A proline in a loop of the target, a cupin domain protein, is the landmark of this site: side chains from three helices of an 81-residue minibinder gather around its ring. All the structures and binding outcomes described here come from computation, and none has been measured.

Target sequence: MPFKNLDDIEEIDILPKIKVKFIHSKNMTLAYWNIQTGATFPNHSHPHEQVATMLEGEFEFKVGDEKRIMKEGDVAIVPPNVTHSGIALTDCNIIDVFFPTREDYVKLTGKNKKKN

Starting binder: SAEEIRLFLRAFWVFFSGEGFDPADVHEAYQRIASSLDEETLMRYLQAFNRRLEAEGLTVNNLSAEELERVIEEAIEEAEN

The two are predicted to dock like this:
């Protein structure tokens, strides 16, 4: 079914102050983050390229050695395997796009529990 | 309890590192722990964990089992002092 509505997608309480909706395609994963003030993402990396778009709020984002306060309309491009971390300075709505598909996140939606 | 906090920080680490565990099991463990500790308390320990990683130039992806245990214990000690 090629058509979806976000209202029909399960929102997951993934970590303290962090909720997310996932959409997985063959080649990509989209994550629609609903984040409360103070929520923290640790310094980490993954082989997936990530493009983060700020829809609402202010999010302090560190990509490699560069740090920015991202605001509505700002976009960050995280190349494969580049470390990044962040903290929500306000309540935020963020869209992340990952290429290729985040198979680890697929397991969270109950669609596939196989390890990669 | 300290054991519950250790489990929570391990679950947090697994979620972002992607190593060795089923993410669905990690999420279930988090939900159990969250029923016994408030989010503000959990955030204090997470922030201490992140500070320890940054101070040593570590990431969740490059921790040995021994480094993970040490960083967890240091984060607990920092958050409690």
């Amino acid at each position: 079914m090629p058509f979806k509505n976000l209202d029909d997608i399960e929102e997951i309480d993934i970590l303290p102050k962090i909720k997310v909706k996932f959409i997985h395609s063959k080649n990509m994963t989209l994550a629609y983050w609903n984040i409360q003030t103070g929520a923290t993402f640790p310094n980490h990396s993954h082989p997936h390229e990530q493009v983060a778009t700020m829809l609402e709020g202010e999010f302090e984002f560190k990509v490699g050695d560069e740090k920015r306060i991202m605001k509505e309309g700002d976009v960050a491009i995280v190349p494969p395997n580049v470390t990044h971390s962040g903290i929500a300075l306000t309540d935020c709505n963020i869209i992340d796009v990952f290429f290729p598909t985040r198979e680890d996140y697929v397991k969270l939606t109950g669609k596939n529990k196989k390890k990669n | 309890s300290a054991e519950e906090i250790r489990l929570f920080l391990r679950a947090f680490w697994v979620f972002f590192s992607g190593e060795g565990f089923d993410p669905a099991d990690v999420h279930e463990a988090y939900q159990r722990i969250a029923s016994s500790l408030d989010e503000e308390t959990l955030m204090r320990y997470l922030q201490a964990f992140n500070r320890r990683l940054e101070a040593e130039g570590l990431t969740v992806n490059n921790l040995s089992a021994e480094e993970l245990e040490r960083v967890i214990e240091e984060a607990i000690e920092e958050a409690e002092n």

That proline, target P16, is surrounded by binder F8, Y30, L42, M43 and L46. Nearby, binder F12, F15 and F16 on the first helix cover a hydrophobic patch that includes target I14, L15, F41 and P42, while a binder loop pairs backbones with target N43. Each round makes replacements in the template, the best binder so far.

In round 1, F16S reduces predicted binding. The phenylalanine lies against target L15, F41, P42 and H44, whereas the serine variant cannot be placed reliably on the target. A small polar side chain is probably a poor cover for this largely nonpolar surface.

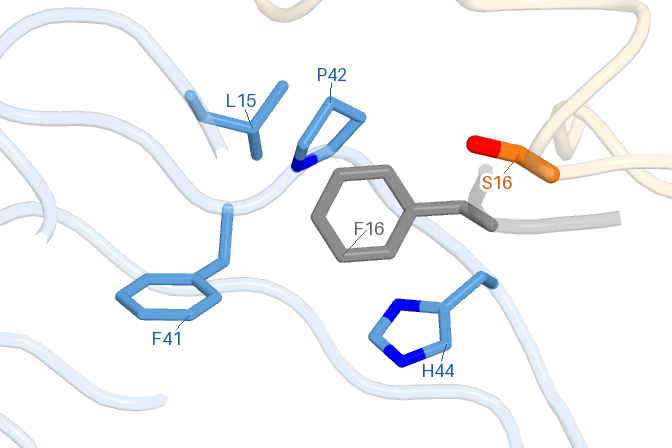
F16S beside target L15, F41, P42 and H44, with the old side chain gray, the new one orange and target residues blue. Dashes in these pictures mark polar contacts in a single prediction; some don't hold up in repeat predictions, and the text doesn't count them.

Round 2 tries F12L+N50R+V60P, which underperforms in silico. All three original residues touch target P42, and the variant has no dependable bound arrangement. Proline lacks an amide hydrogen and may upset the backbone pairing of binder V60 with target N43, although any of the three replacements could be responsible.

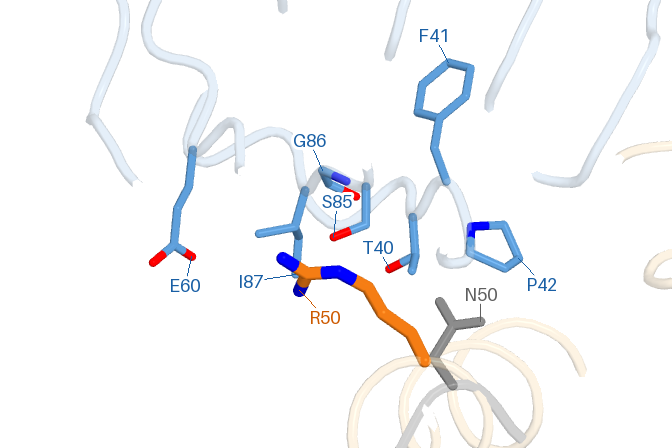
N50R near target T40, F41, P42, E60 and I87.

F12I+F15L+T59S, in round 3, is favored by the calculation and becomes the template. The smaller side chains on the first helix only graze the hydrophobic patch, while loop residue 59 shifts from target N43 to H44. Elsewhere, binder L46 reaches target P42 and binder N50 hydrogen-bonds to the backbone of target N43. Removing bulk may let the binder settle differently, but the individual effects cannot be separated.

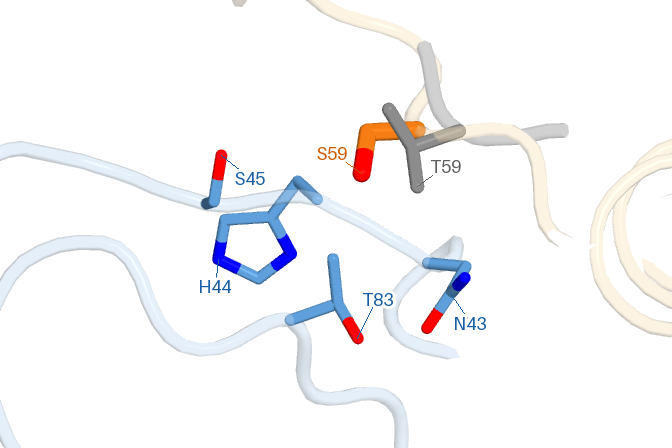
T59S with target N43, H44, S45 and T83.

With L58R in round 4, predicted binding is essentially unchanged, and the template stands. Both residues bond to target N43 through their own backbone, which may explain the indifference to the side chain at this loop position.

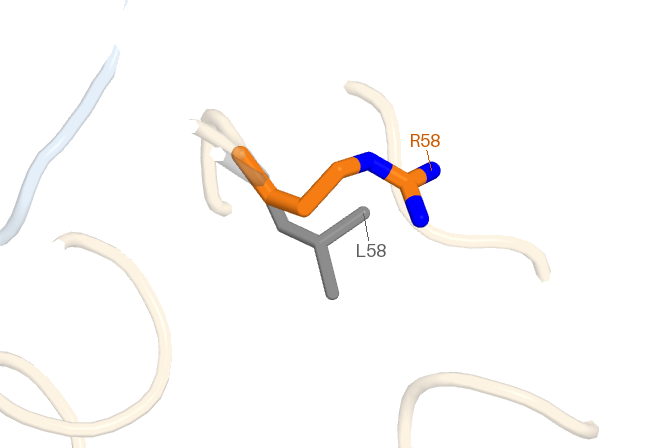
L58R, with no target residue near enough to draw.

Round 5, F16L+A24L+N50S, is about level with the template and is not adopted. Leucine at 16 keeps target P42 and H44 but loses L15, and position 24 on the second helix remains peripheral. Serine at 50 retains only target P42. New interactions, including a salt bridge from binder E54 to target K62, may offset the losses.

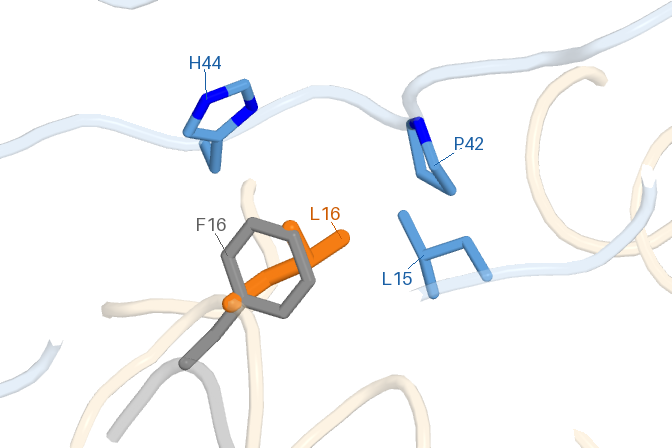
F16L against target L15, P42 and H44.

In round 6, F8Y+F16L+Q47Y is inferior by the score. Tyrosine at 8 still meets target P16, and tyrosine at 47 keeps the bond to the backbone of target G38 while adding contact with T40. Leucine at 16, however, gives up both target L15 and H44. Since F16L is tolerated in round 5, the tyrosines or the combination may be at fault.

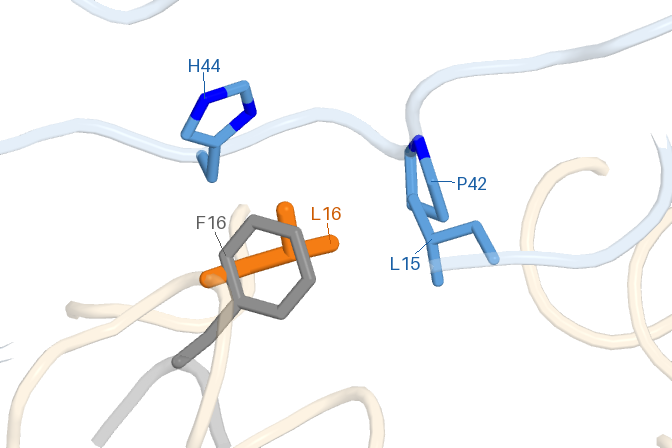
F16L and the neighboring target L15, P42 and H44.

Round 7 makes the single replacement M43N, and predicted binding is improved. On the third helix, methionine simply rests against target K17 and G38. Asparagine keeps the lysine contact and hydrogen-bonds to the backbone of target G38 and T40. Its short amide apparently suits the available backbone groups of this strand, and it is carried forward.

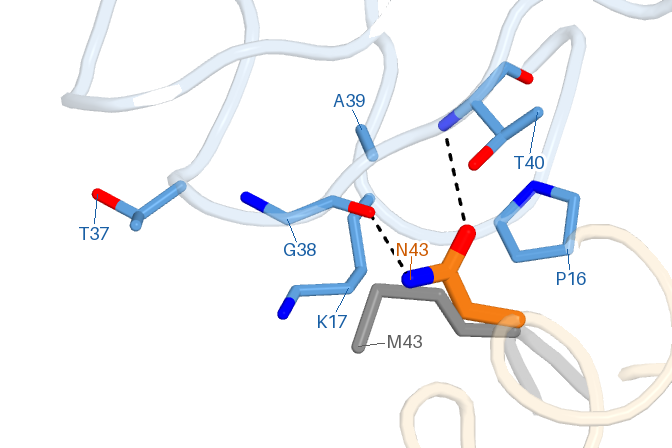
M43N among target P16, K17, G38, A39 and T40.

E40M+N43H+N50V is disfavored by the calculation in round 8. Methionine at 40 cannot keep the salt bridge to target K17, histidine at 43 loses the bond to target T40, and valine at 50 loses the bond to target N43. All three still touch the target, so the cost plausibly lies in trading polar pairing for mere contact.

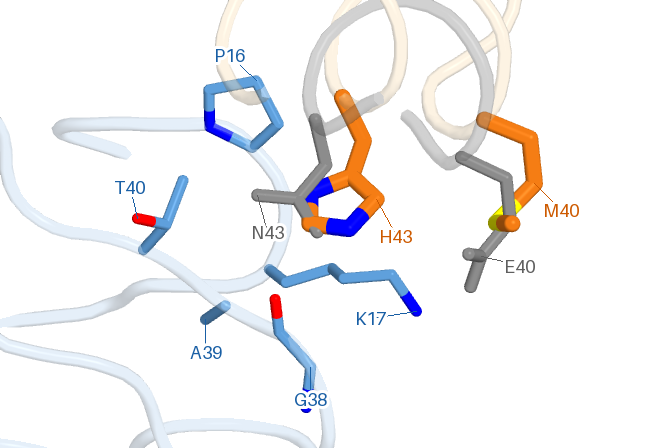
N43H and E40M with target P16, K17, G38, A39 and T40.

Round 9 brings N43Q+Q47R+S59T and leaves predicted binding much the same, so the template is retained. Glutamine at 43 still offers an amide to the target backbone, now at P16 and T40, and arginine at 47 preserves the bond to target G38. Threonine at 59 touches target T83 without serine's hydrogen bond. The third helix appears to accept alternative donors here.

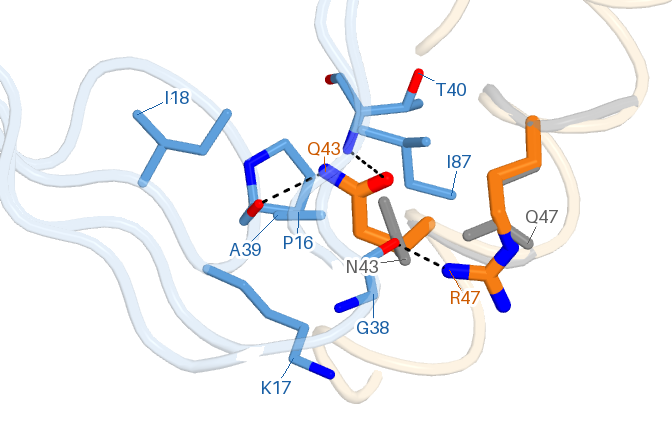
N43Q and Q47R near target P16, K17, G38, T40 and I87.

In round 10, F16M+N50M underperforms in silico by a wide margin. Methionine at 16 loses target L15, and methionine at 50 gains target I87 but forfeits the bond to target N43. Similar losses are tolerated in round 5, so the contacts alone do not explain the size of the drop.

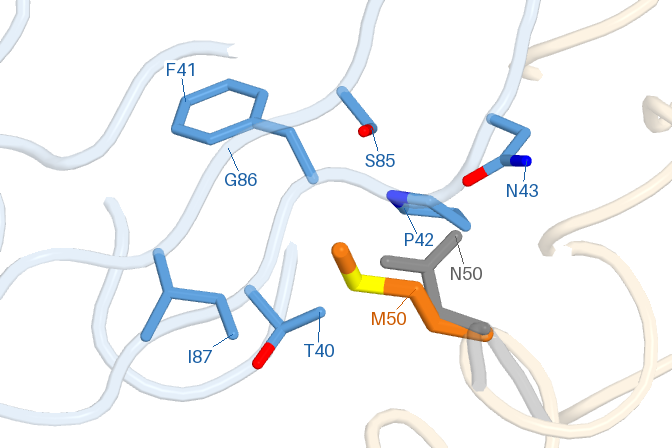
N50M with target T40, P42, N43, S85 and I87.

I12Y+A24V+E39D, in round 11, is superior by the score and becomes the template. Where isoleucine only brushes target L15 and P42, tyrosine lies against both and hydrogen-bonds to the backbone of target T40, as binder N43 gives up its own bond there. Valine at 24 reaches target K111, and aspartate at 39 meets target P16 while keeping a bond to the K17 backbone. A ring with a polar tip seems well matched to a nonpolar patch bordered by backbone, though the gain belongs to the trio.

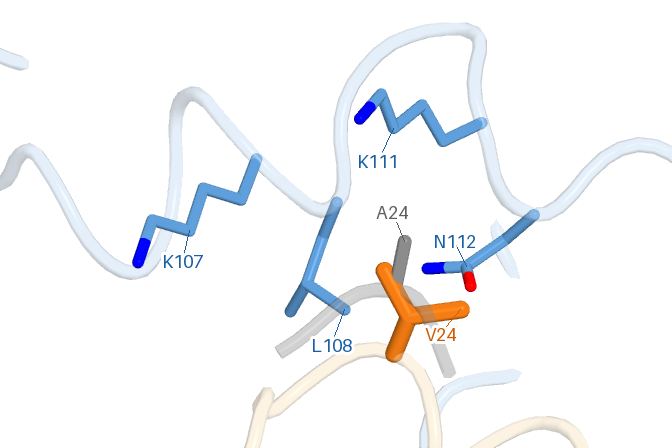
A24V near target K107, L108, K111 and N112.

Round 12, H27N+N43V+L58K, is roughly neutral in the calculation and is set aside. Position 27 loses its bond to target D13, and lysine at 58 maintains the backbone link to target N43. Valine at 43 exchanges the bond to target G38 for contact with P16. Perhaps the amide matters less now that binder Y12 engages target T40.

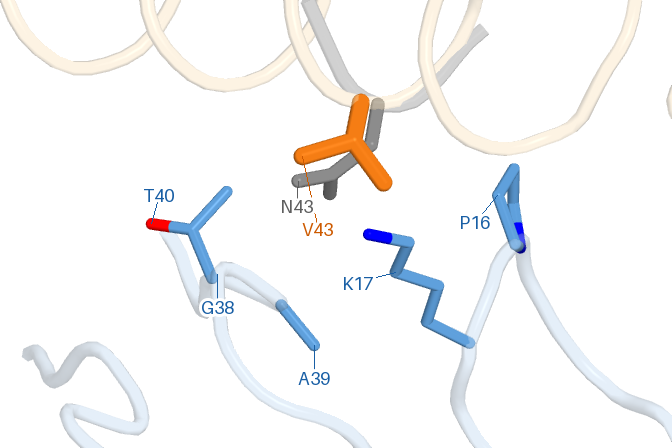
N43V among target P16, K17, G38, A39 and T40.

In round 13, H27N+N50D outperforms the template in silico and takes its place. This time asparagine at 27 preserves histidine's bond to the backbone of target D13. Aspartate at 50 keeps the hydrogen bond to target T40 and the contact with P42, and now also presses against the threonine. A carboxylate may be the better acceptor, but such small contact changes do not establish the cause.

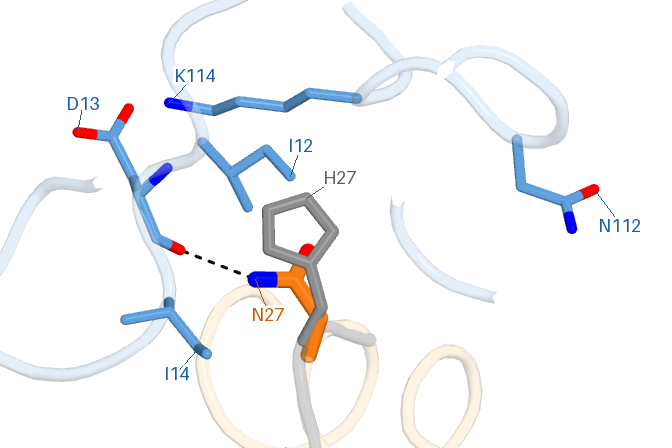
H27N beside target I12, D13, I14, N112 and K114.

With F8L+R32E+L58K in round 14, predicted binding is sharply reduced. In the template, binder F8 touches target P16, binder R32 has no lasting partner, and binder L58 bonds through its backbone. The variant yields no trustworthy complex for comparison.

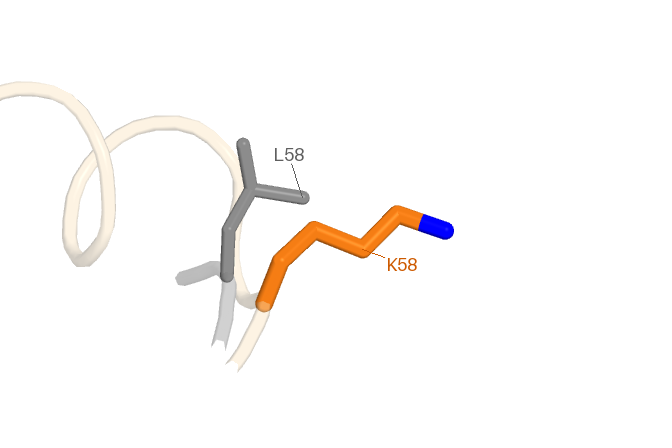
L58K, with no target residue within drawing distance.

Round 15 tests F8L alone, and it is strongly disfavored by the calculation. Again the binder finds no reliable placement, so this replacement could by itself account for the preceding result. Aromatic faces stack well on proline rings, and leucine probably cannot reproduce that fit with target P16. The phenylalanine may also support the binder's own fold.

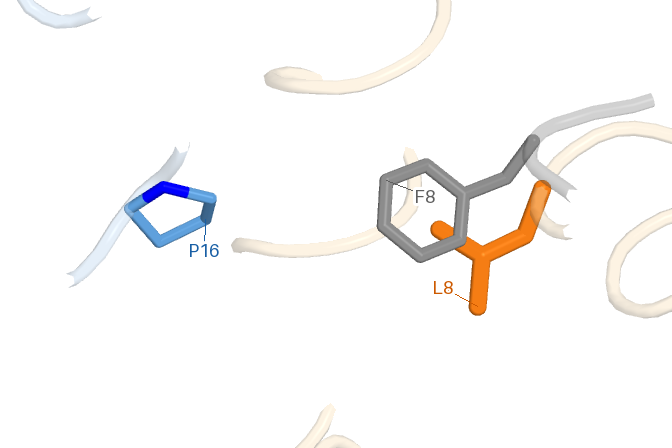
F8L next to target P16.

F8Y+F21N+V24L, in round 16, is inferior by the score. Tyrosine stays on target P16, while positions 21 and 24 lose their faint contacts with the target helix. Binder L15 and Y30 both part from target I14. With round 6, this hints that a hydroxyl is unwelcome at position 8, although neither round isolates it.

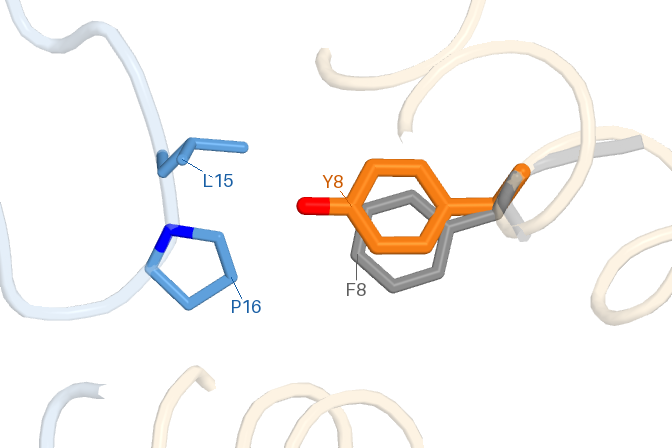
F8Y with target L15 and P16.

In round 17, F21L+D39P+L46P greatly reduces predicted binding. Binder positions 39 and 46 both lose target P16, and position 21 loses its slight touch on target D104. Proline within a helix interrupts backbone hydrogen bonding, so distortion of the third helix is a likely contributor.

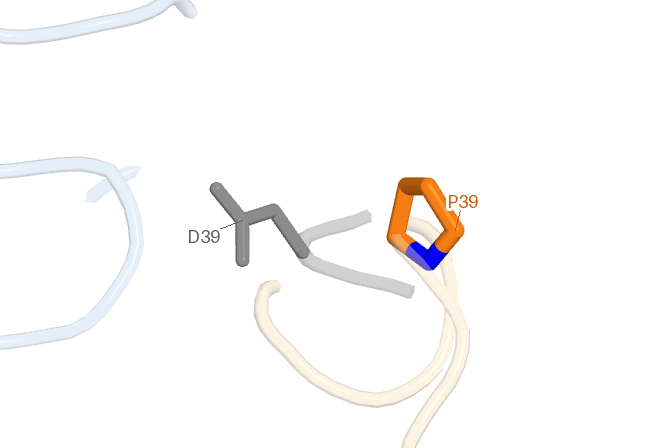
D39P, with the old binder laid onto the new pose and no target residue close enough to draw.

Q31L, in round 18, leaves predicted binding about unchanged and is not kept. Glutamine on the second helix only skims target D13, whereas leucine meets target K113 and K115. Contact with these flexible lysines near the chain's end seems to add little.

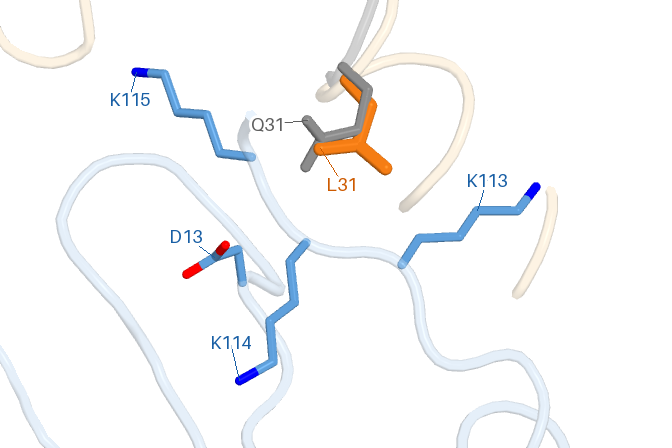
Q31L near target D13, K113, K114 and K115.

The best design is the template from round 13, which far outperforms the start in silico and has a confidently predicted interface. It carries F12Y+F15L+A24V+H27N+E39D+M43N+N50D+T59S.

Final binder: SAEEIRLFLRAYWVLFSGEGFDPVDVNEAYQRIASSLDDETLNRYLQAFDRRLEAEGLSVNNLSAEELERVIEEAIEEAEN

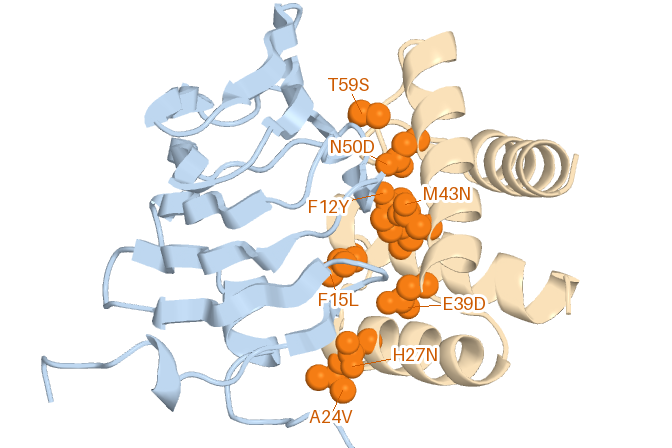
The whole final complex, with the target pale blue, the binder pale orange and side chains that differ from the start as orange spheres.

The predictions favor a binder that encloses target P16 with phenylalanine at 8, supported by binder Y30, L42 and L46. Over target I14, L15 and P42, the preferred combination is tyrosine at 12, leucine at 15 and phenylalanine at 16.

Around this nonpolar center, they favor polar partners: an amide at 43 for the target backbone near G38, and asparagine at 27 together with aspartate at 50 for target D13 and T40. The best design also pairs binder E40 and E54 with target lysines, and binder loop residues 58 to 61 with target N43 to S45. Positions 31 and 58 appear more permissive.

The clearest things to avoid are leucine at 8 and serine at 16. On the evidence of combined replacements, the predictions also disfavor tyrosine at 8, methionines at both 16 and 50, removal of several polar bonds from the third helix at once, and proline in that helix or at position 60.